The target was a putative methyltransferase from Actinomycetes: MGDNEDSGHDTAVRYDSSGWGEGASGWVENEALFDSVYTPVTKAIVDAADFGPSMRALDVGCGSGTLLAAGTAAGAEMVGVDIAPDMVDAARRRVPAATVLLGDAQTMNIGAQAPGAPFERVVSRFGVMFFDDPTAAFANIRGFAAPGSRLVFACWRGVEENPTFGGAGTDVITAELPDPPVPPAPGQPGPVAFADHDYLRKILKSAEWSDIKIEPFDTRFDHGVDGSDGVDERLTLIQATTTGRLAREQLTGRLSESEWADLLERARDGIREYLVDGSVKLPGAMWLVTATNRE

The starting design was a minibinder of 87 residues: MKLEFKSEEEAKKYFKKLIKELFEEILESGRKPTREDIYKEIPDEEDYKLFRRFFPSITVELYNEYEDEEKKKKLFNFYFNIKFGYF

Folding the sequences together gives this model.
């Protein structure tokens, strides 16, 4: 940390909420739990996308295939793209009817690799916040969108509205780290890159998307599964993220087994502060974004 | 030192070679990659921005060229550490 602070390049390790920093394996191993927790977001995107039979649709940052599955169930011809090989492999297994591409949606010629372009729908669930040049990325994506097509995606608002990022048990674990991660920053590639409404609108407008609507979507992420209270489920998700990996790397050899168990129990106590009506419910604050390709 | 390229194709080719060599050196050493490893090789900010534009696609190309599954996994760890500061 100290020797890198003067470089002008950002070397800080940042929180994530998805296990993405683990080469996607944390997400893939916990797919059902992530899908359960994020059900309200998935529903909002699917409702707004209004998939229909034989529609051609692109899922940007498709992950393990949640939106691909939803679109396929509605009869759409789905194409997904993701940069993480473990995600692509998982999506191909989950949704064999979909075409799933390994690539960077910012620069990739999707039309050359998937004959399903131009797309009548372009969707993303938390998959568009990681581009180094988001204007170029949305312009490239628009190039494969049919005239009259609809863009629908969800992205996170700020960390202060979303305890998923650094709160609800995560804070307890990071407090023990000699070298803790830095919170994600708006306007930088990462989960909260689009927290600023006006920044996001400018990007989409500069990429020539039309009829741009950026609406707050607020929900509570219920971590209860099959009647559970969700405490262990939330802790499992924390351990699947960058925070969990850093804890294993930095605290192995510093904590005894009993000290580690005590730390996890203190994390559970932090999680329990979010119990509402019998299960852990974390506030979730996002933008639900829609736009039209008029060209 | 500022790099000069005749085309984007030339720039991408240069960055791909640089990244391949650096990744393989880090892999042999067993040490953890950091953004500083790249900054030492690409200190000019405009060159670094150009590098970052190509870095994801370079990573996919290298991934497809390697056959060893452990090496492929370490390539994506390298990618995430450089792109996000190993978030």
């Amino acid at each position: 940390m100290g020797d890198n602070e003067d470089s002008g390049h950002d070397t800080a390790v940042r929180y994530d909420s998805s296990g993405w920093g683990e080469g996607a394996s944390g997400w893939v191993e916990n797919e059902a739990l992530f899908d359960s927790v994020y059900t309200p977001v998935t529903k909002a995107i699917v409702d707004a996308a209004d998939f229909g039979p034989s529609m051609r649709a692109l899922d940007v940052g498709c992950g393990s295939g949640t939106l691909l599955a939803a679109g396929t169930a509605a009869g759409a011809e789905m194409v997904g793209v993701d940069i993480a090989p473990d995600m692509v492999d998982a999506a191909r297994r989950r949704v064999p009817a979909a075409t799933v591409l390994l690539g960077d949606a910012q620069t990739m010629n999707i039309g050359a690799q998937a004959p399903g372009a131009p797309f009548e729908r372009v969707v993303s669930r938390f998959g568009v916040m990681f581009f180094d040049d988001p204007t170029a990325a949305f312009a490239n994506i628009r190039g494969f969108a049919a005239p009259g097509s609809r863009l629908v995606f969800a992205c996170w608002r700020g960390v202060e509205e979303n305890p998923t990022f650094g709160g609800a048990g995560t804070d307890v674990i990071t407090a023990e780290l000699p070298d803790p991660p830095v919170p994600p920053a708006p306007g930088q590639p990462g989960p909260v890159a689009f927290a600023d409404h006006d920044y996001l609108r400018k990007i989409l407008k500069s990429a020539e998307w039309s009829d741009i609507k950026i609406e707050p979507f607020d929900t509570r992420f219920d971590h209860g599964v099959d009647g559970s209270d969700g405490v262990d489920e939330r802790l499992t998700l924390i351990q699947a993220t960058t925070t969990g990996r850093l804890a294993r790397e930095q605290l192995t050899g510093r904590l005894s087994e009993s000290e580690w168990a005590d730390l996890l129990e203190r994390a559970r106590d932090g999680i329990r502060e979010y119990l509402v009506d019998g299960s852990v419910k974390l506030p979730g604050a996002m933008w639900l974004v829609t736009a039209t390709n008029r060209e | 030192m500022k790099l000069e390229f005749k085309s984007e194709e030339e720039a991408k080719k240069y960055f791909k070679k640089l990244i391949k060599e650096l990744f393989e050196e880090i892999l042999e050493s067993g040490r953890k990659p950091t953004r500083e490893d790249i900054y030492k090789e690409i200190p000019d900010e405009e060159d670094y921005k150009l590098f970052r534009r190509f870095f994801p696609s370079i990573t996919v190309e290298l991934y497809n060229e390697y056959e060893d599954e452990e090496k492929k996994k370490k390539l994506f760890n390298f990618y995430f550490n450089i792109k996000f500061g190993y978030f």

The site consisted mostly of target loops, around His9, Trp20, Ile83, Asp104 and Asp132, along with Leu102 on a strand and the helical residues Pro85 and Arg245. The binder met this mix of nonpolar and charged groups mainly through its third and fourth helices, while its second helix lay by the target's N-terminal stretch. All structures and rankings here were computed from predicted interfaces, and none was measured.

## Design 1: Glu36

With leucine in place of Glu36, in the binder's second helix, the design ranked about level with the start. The glutamate had only grazed the target's Asn4 and Thr11, and the leucine found no lasting partner as the binder shifted. This position seemed to contribute little either way, and the mutation was not kept.

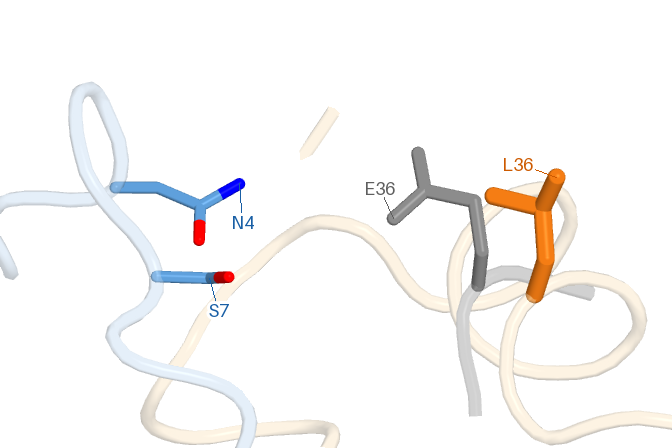
Leucine (orange) in place of the binder's Glu36 (gray), with the target's Asn4 and Ser7 in blue. Dashes in these pictures mark polar contacts in a single prediction; a bond that most other predictions lack is treated as absent in the text.

## Design 2: Tyr63

Arginine in place of Tyr63 ranked far lower than the starting design. From the binder's third helix, the tyrosine had rested against the target's Pro85 and Leu102, a nonpolar patch well suited to an aromatic ring. A flexible, charged side chain was probably a poor match there, although the variant could not be placed reliably enough to read its contacts.

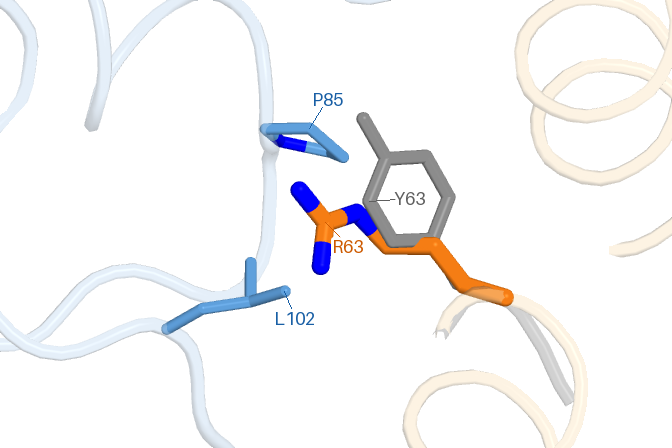
Arginine in place of Tyr63, overlaid on the earlier pose beside the target's Pro85 and Leu102.

## Design 3: Pro56, Tyr63 and Phe87

Three mutations came together: alanine in place of Pro56, tryptophan in place of Tyr63 and valine in place of Phe87. The result ranked lower than the start.

Both third-helix positions kept their target partners, Asp104 for the alanine and Pro85 and Leu102 for the tryptophan. At the binder's tail, a faint contact with the target's Arg245 gave way to one with Glu249. As the binder moved, its Arg53 gained a salt bridge to the target's Asp133, and its Phe80 left the target's Gly23. The drop could not be assigned to any single mutation.

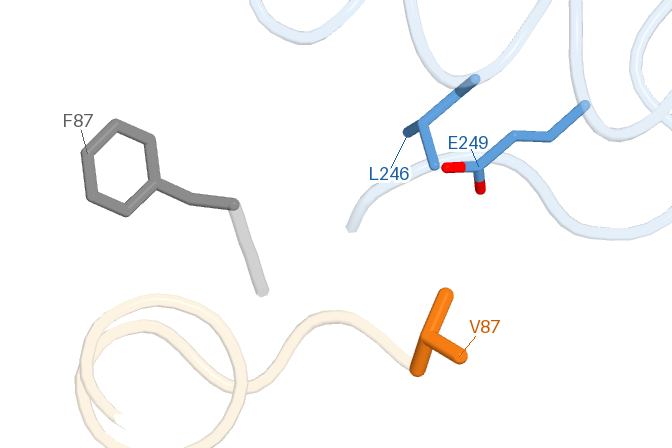
Valine in place of Phe87 near the target's Leu246 and Glu249, with the old binder overlaid on the new pose.

## Design 4: Phe80

Tyrosine in place of Phe80, in the binder's fourth helix, ranked higher and became the best design so far. The phenylalanine had lain against the target's Trp20 and Gly23. In an adjusted pose, the tyrosine instead met the target's Arg245 and formed a hydrogen bond with Thr242, while the binder's Phe76 picked up the target's Ala84.

Tyrosine keeps the aromatic ring and adds a hydroxyl, which may have suited a spot with both polar and nonpolar neighbors. The mutation was carried forward.

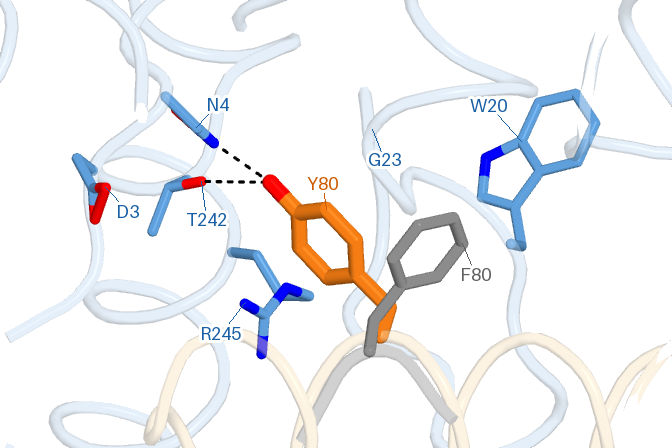
Tyrosine in place of Phe80, with target residues including Trp20, Gly23, Thr242 and Arg245.

## Design 5: Phe76

Adding methionine in place of Phe76 gave a design that ranked higher than design 4. This fourth-helix phenylalanine had contacted the target's Ala84 and Pro85, and the methionine retained only Pro85. The binder also resettled, bringing Phe23, Ile26 and Leu27 against the target's Trp20.

Methionine is nonpolar but slimmer and more flexible than phenylalanine, so it may have let the helix sit more comfortably. With Met76 and Tyr80, this became the best design so far.

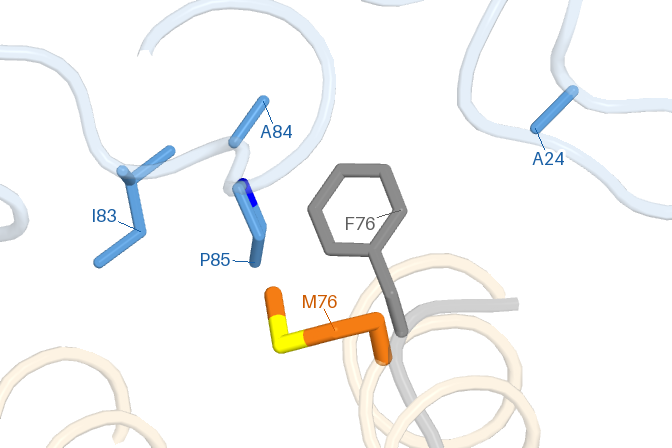
Methionine in place of Phe76, beside the target's Ala24, Ile83, Ala84 and Pro85.

## Design 6: Pro33

The ranking hardly moved with glycine in place of Pro33, in a binder loop. The proline had leaned on the target's Trp20, whereas glycine, which lacks a side chain, made no consistent contact. The binder's Phe23, Ile26 and Leu27 also came away from that tryptophan, suggesting that this cluster of contacts was dispensable. Design 5 remained the best design so far.

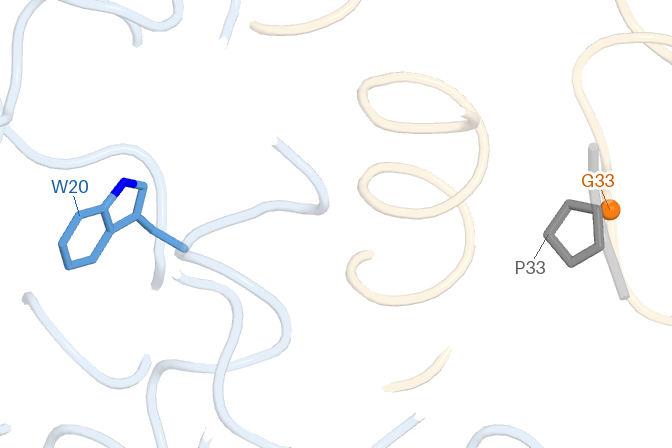
Glycine in place of Pro33, with the target's Trp20.

## Design 7: Arg52

Alanine in place of Arg52, in the binder's third helix, ranked lower than design 5. The arginine had both pressed against the target's Asp132 and formed a salt bridge with it. Alanine still touched the aspartate in a shifted pose, but offered no positive charge. Losing that pairing was the likely cost.

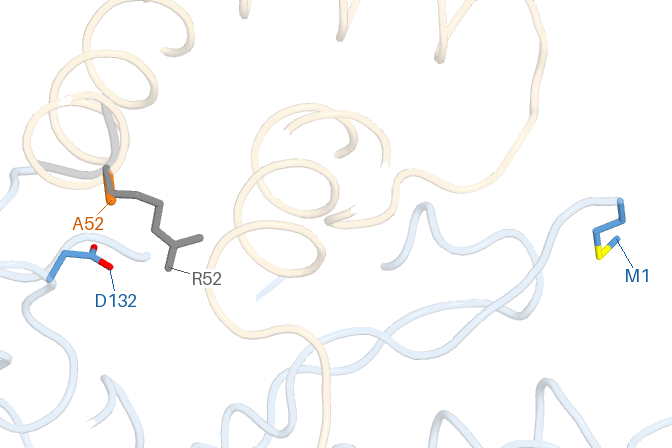
Alanine in place of Arg52, with the target's Met1 and Asp132.

## Design 8: Pro56

With tyrosine in place of Pro56, the design ranked far lower than the best so far. The compact proline had sat in the binder's third helix, directly against the target's Asp104. No dependable pose emerged for the variant, so the cause was uncertain, but a large ring may simply have had no room there.

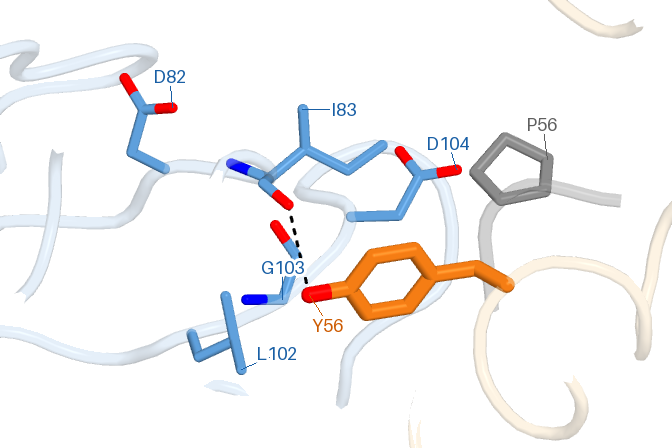
Tyrosine in place of Pro56, with target residues including Ile83, Leu102 and Asp104.

## Design 9: Arg35, Ser57 and Tyr86

This design combined proline in place of Arg35, tyrosine in place of Ser57 and phenylalanine in place of Tyr86. It ranked lower than design 5.

In the binder's second helix, position 35 lost its contact with the target's Met1. In the tail, position 86 gave up the target's Pro181 and only brushed Thr242. Position 57, in the third helix, went from skimming the target's Asp104 and Thr107 to resting on Thr107 and hydrogen bonding with Gln106.

The binder also shifted, gaining contacts that included a salt bridge from its Lys73 to the target's Asp89, while its Phe23, Ile26 and Leu27 left the target's Trp20. Proline can strain a helix, but its effect could not be separated from the others. New polar contacts were evidently no guarantee of a higher rank.

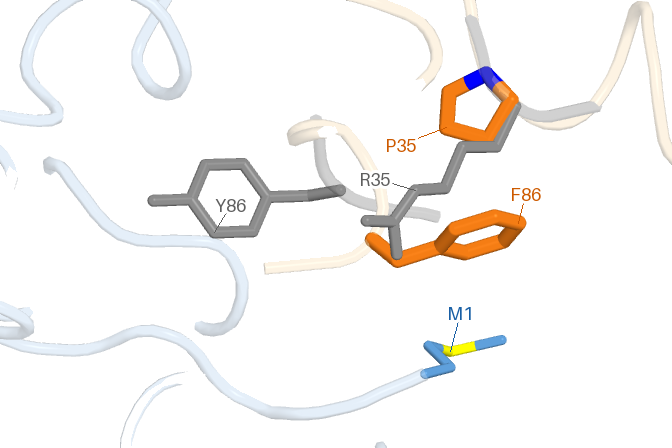
Phenylalanine in place of Tyr86 and proline in place of Arg35, with the target's Met1 and the old binder overlaid on the new pose.

## Design 10: Arg52

Leucine in place of Arg52 ranked lower than the best design so far. Like alanine, it stayed in touch with the target's Asp132 but could not form the salt bridge. The pose changed too, taking the binder's Phe23, Ile26 and Leu27 off the target's Trp20. Extra nonpolar bulk appeared to be no substitute for charge.

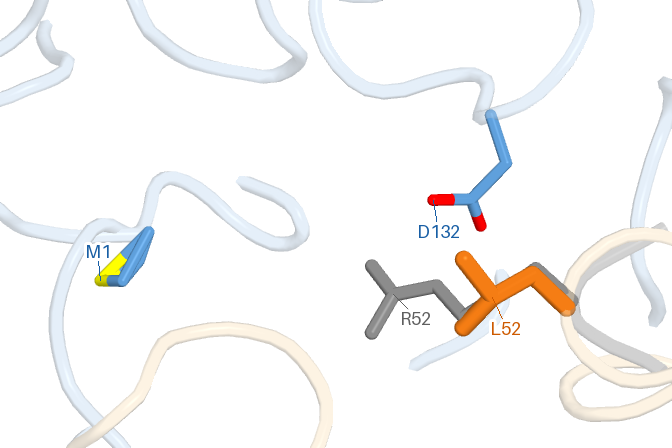
Leucine in place of Arg52, with the target's Met1 and Asp132.

## Design 11: Phe23, Asn77 and Asn81

Tyrosine in place of Phe23, glutamate in place of Asn77 and alanine in place of Asn81 together ranked higher than design 5. All three were carried forward in the new best design so far.

The binder's first-helix Phe23 had touched the target's Trp20. In its fourth helix, Asn77 had hydrogen bonded to the backbone of the target's Gly21, and Asn81 had just reached the target's Gly19. None of the replacements held a steady contact.

Instead, the binder repositioned. Its Arg35 and Tyr39 formed hydrogen bonds to the backbone of the target's Asp10, and Tyr39 settled against the target's His9. The binder's Ile26 and Leu27 left the target's Trp20, and its Lys32 moved away from the target's Arg245, separating two positive charges. The benefit may thus have been indirect, and no one mutation could be credited.

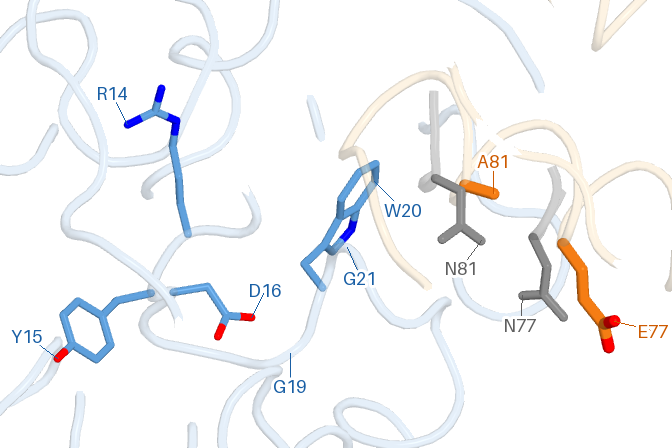
Glutamate in place of Asn77 and alanine in place of Asn81, with target residues including Gly19, Trp20 and Gly21.

## Design 12: Pro56

Putting lysine in place of Pro56 left the design ranked far lower than design 11. The proline's partner on the target was Asp104, so a positive charge might have seemed attractive, yet the variant's position on the target could not be predicted with confidence. Together with the tyrosine result, this suggested that space mattered more here than charge.

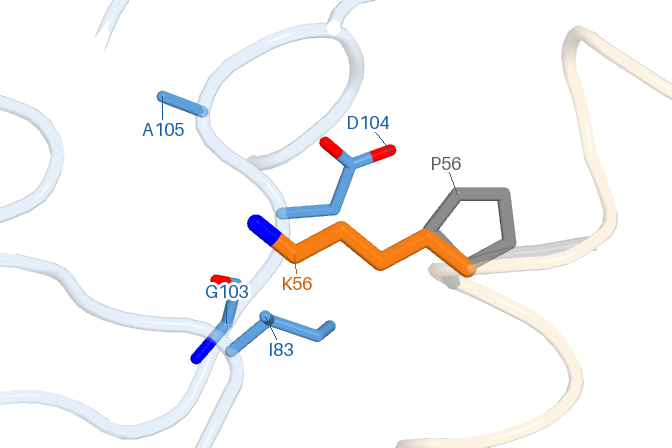
Lysine in place of Pro56, overlaid on the earlier pose beside the target's Ile83, Gly103, Asp104 and Ala105.

## Design 13: Arg53

Asparagine in place of Arg53, in the binder's third helix, left the ranking essentially unchanged. The arginine had used its backbone to hydrogen bond with the target's Gln106, and the asparagine also bonded to that residue. The binder's Val60 lost touch with the target's Gly103 at no clear cost. This arginine's charge seemed unimportant, and design 11 stayed the best so far.

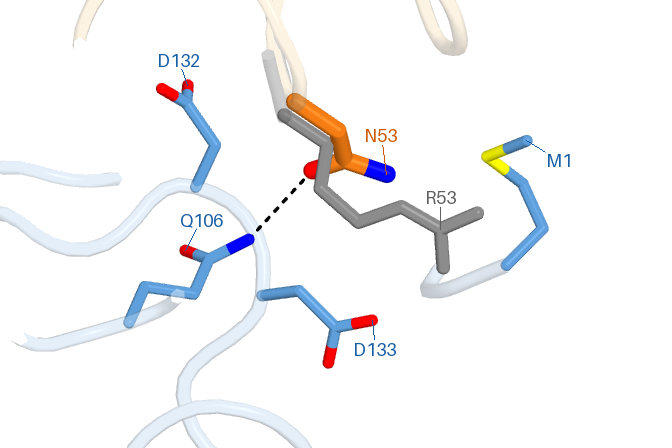
Asparagine in place of Arg53, with target residues including Gln106, Asp132 and Asp133.

## Design 14: Arg52

Leucine in place of Arg52, this time made in design 11, ranked lower than its parent. Contact with the target's Asp132 survived without the salt bridge, and the binder's Tyr48 lost the target's Gly8. The same result in a second background strengthened the case for a positive charge here.

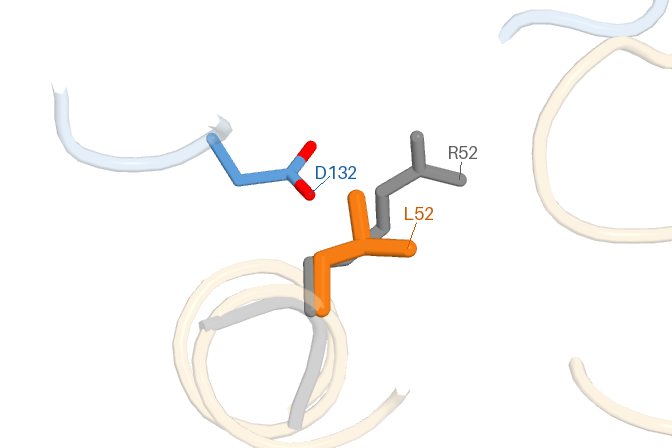
Leucine in place of Arg52, beside the target's Asp132.

## What the predictions favor

Design 11 was the best overall and ranked far higher than the start, with a confidently predicted interface. It carried Tyr23, Met76, Glu77, Tyr80 and Ala81.

Its sequence was: MKLEFKSEEEAKKYFKKLIKELYEEILESGRKPTREDIYKEIPDEEDYKLFRRFFPSITVELYNEYEDEEKKKKLMEFYYAIKFGYF

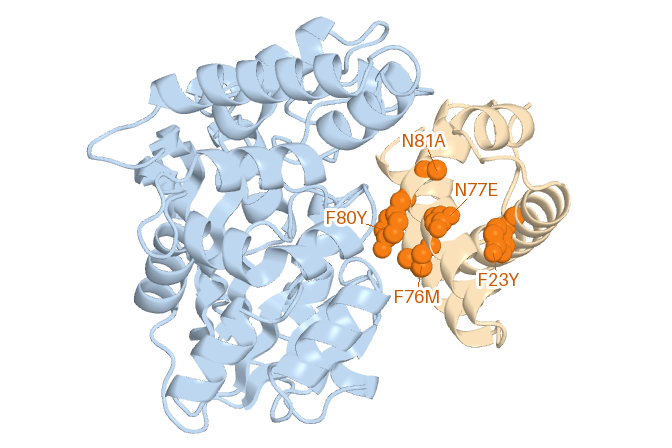
The final complex, with the target in pale blue, the binder in pale orange and the mutated side chains as orange spheres.

The predictions favored positive charge facing the target's Asp132, supplied by the binder's Arg52 and Lys83. They also favored compact Pro56 against the target's Asp104, and an aromatic Tyr63 over the target's Pro85 and Leu102. In the fourth helix, flexible methionine at 76 and tyrosine at 80 each outranked phenylalanine. Tyr80 ended up against the target's Gly23, however, so its earlier hydrogen bond may not have been essential.

Other binder contacts in the final model were not tested individually. Val60 and Tyr79 covered the target's Ile83, Phe84 met the target's Trp20 and Phe130, and Arg35 and Tyr39 held the backbone of the target's Asp10.

The changes to avoid, by these predictions, were long or bulky side chains at binder position 56, arginine at 63 and nonpolar replacements at 52. Positions 33, 36 and 53 tolerated the mutations tried, and contact between the binder's Phe23, Ile26 and Leu27 and the target's Trp20 appeared optional.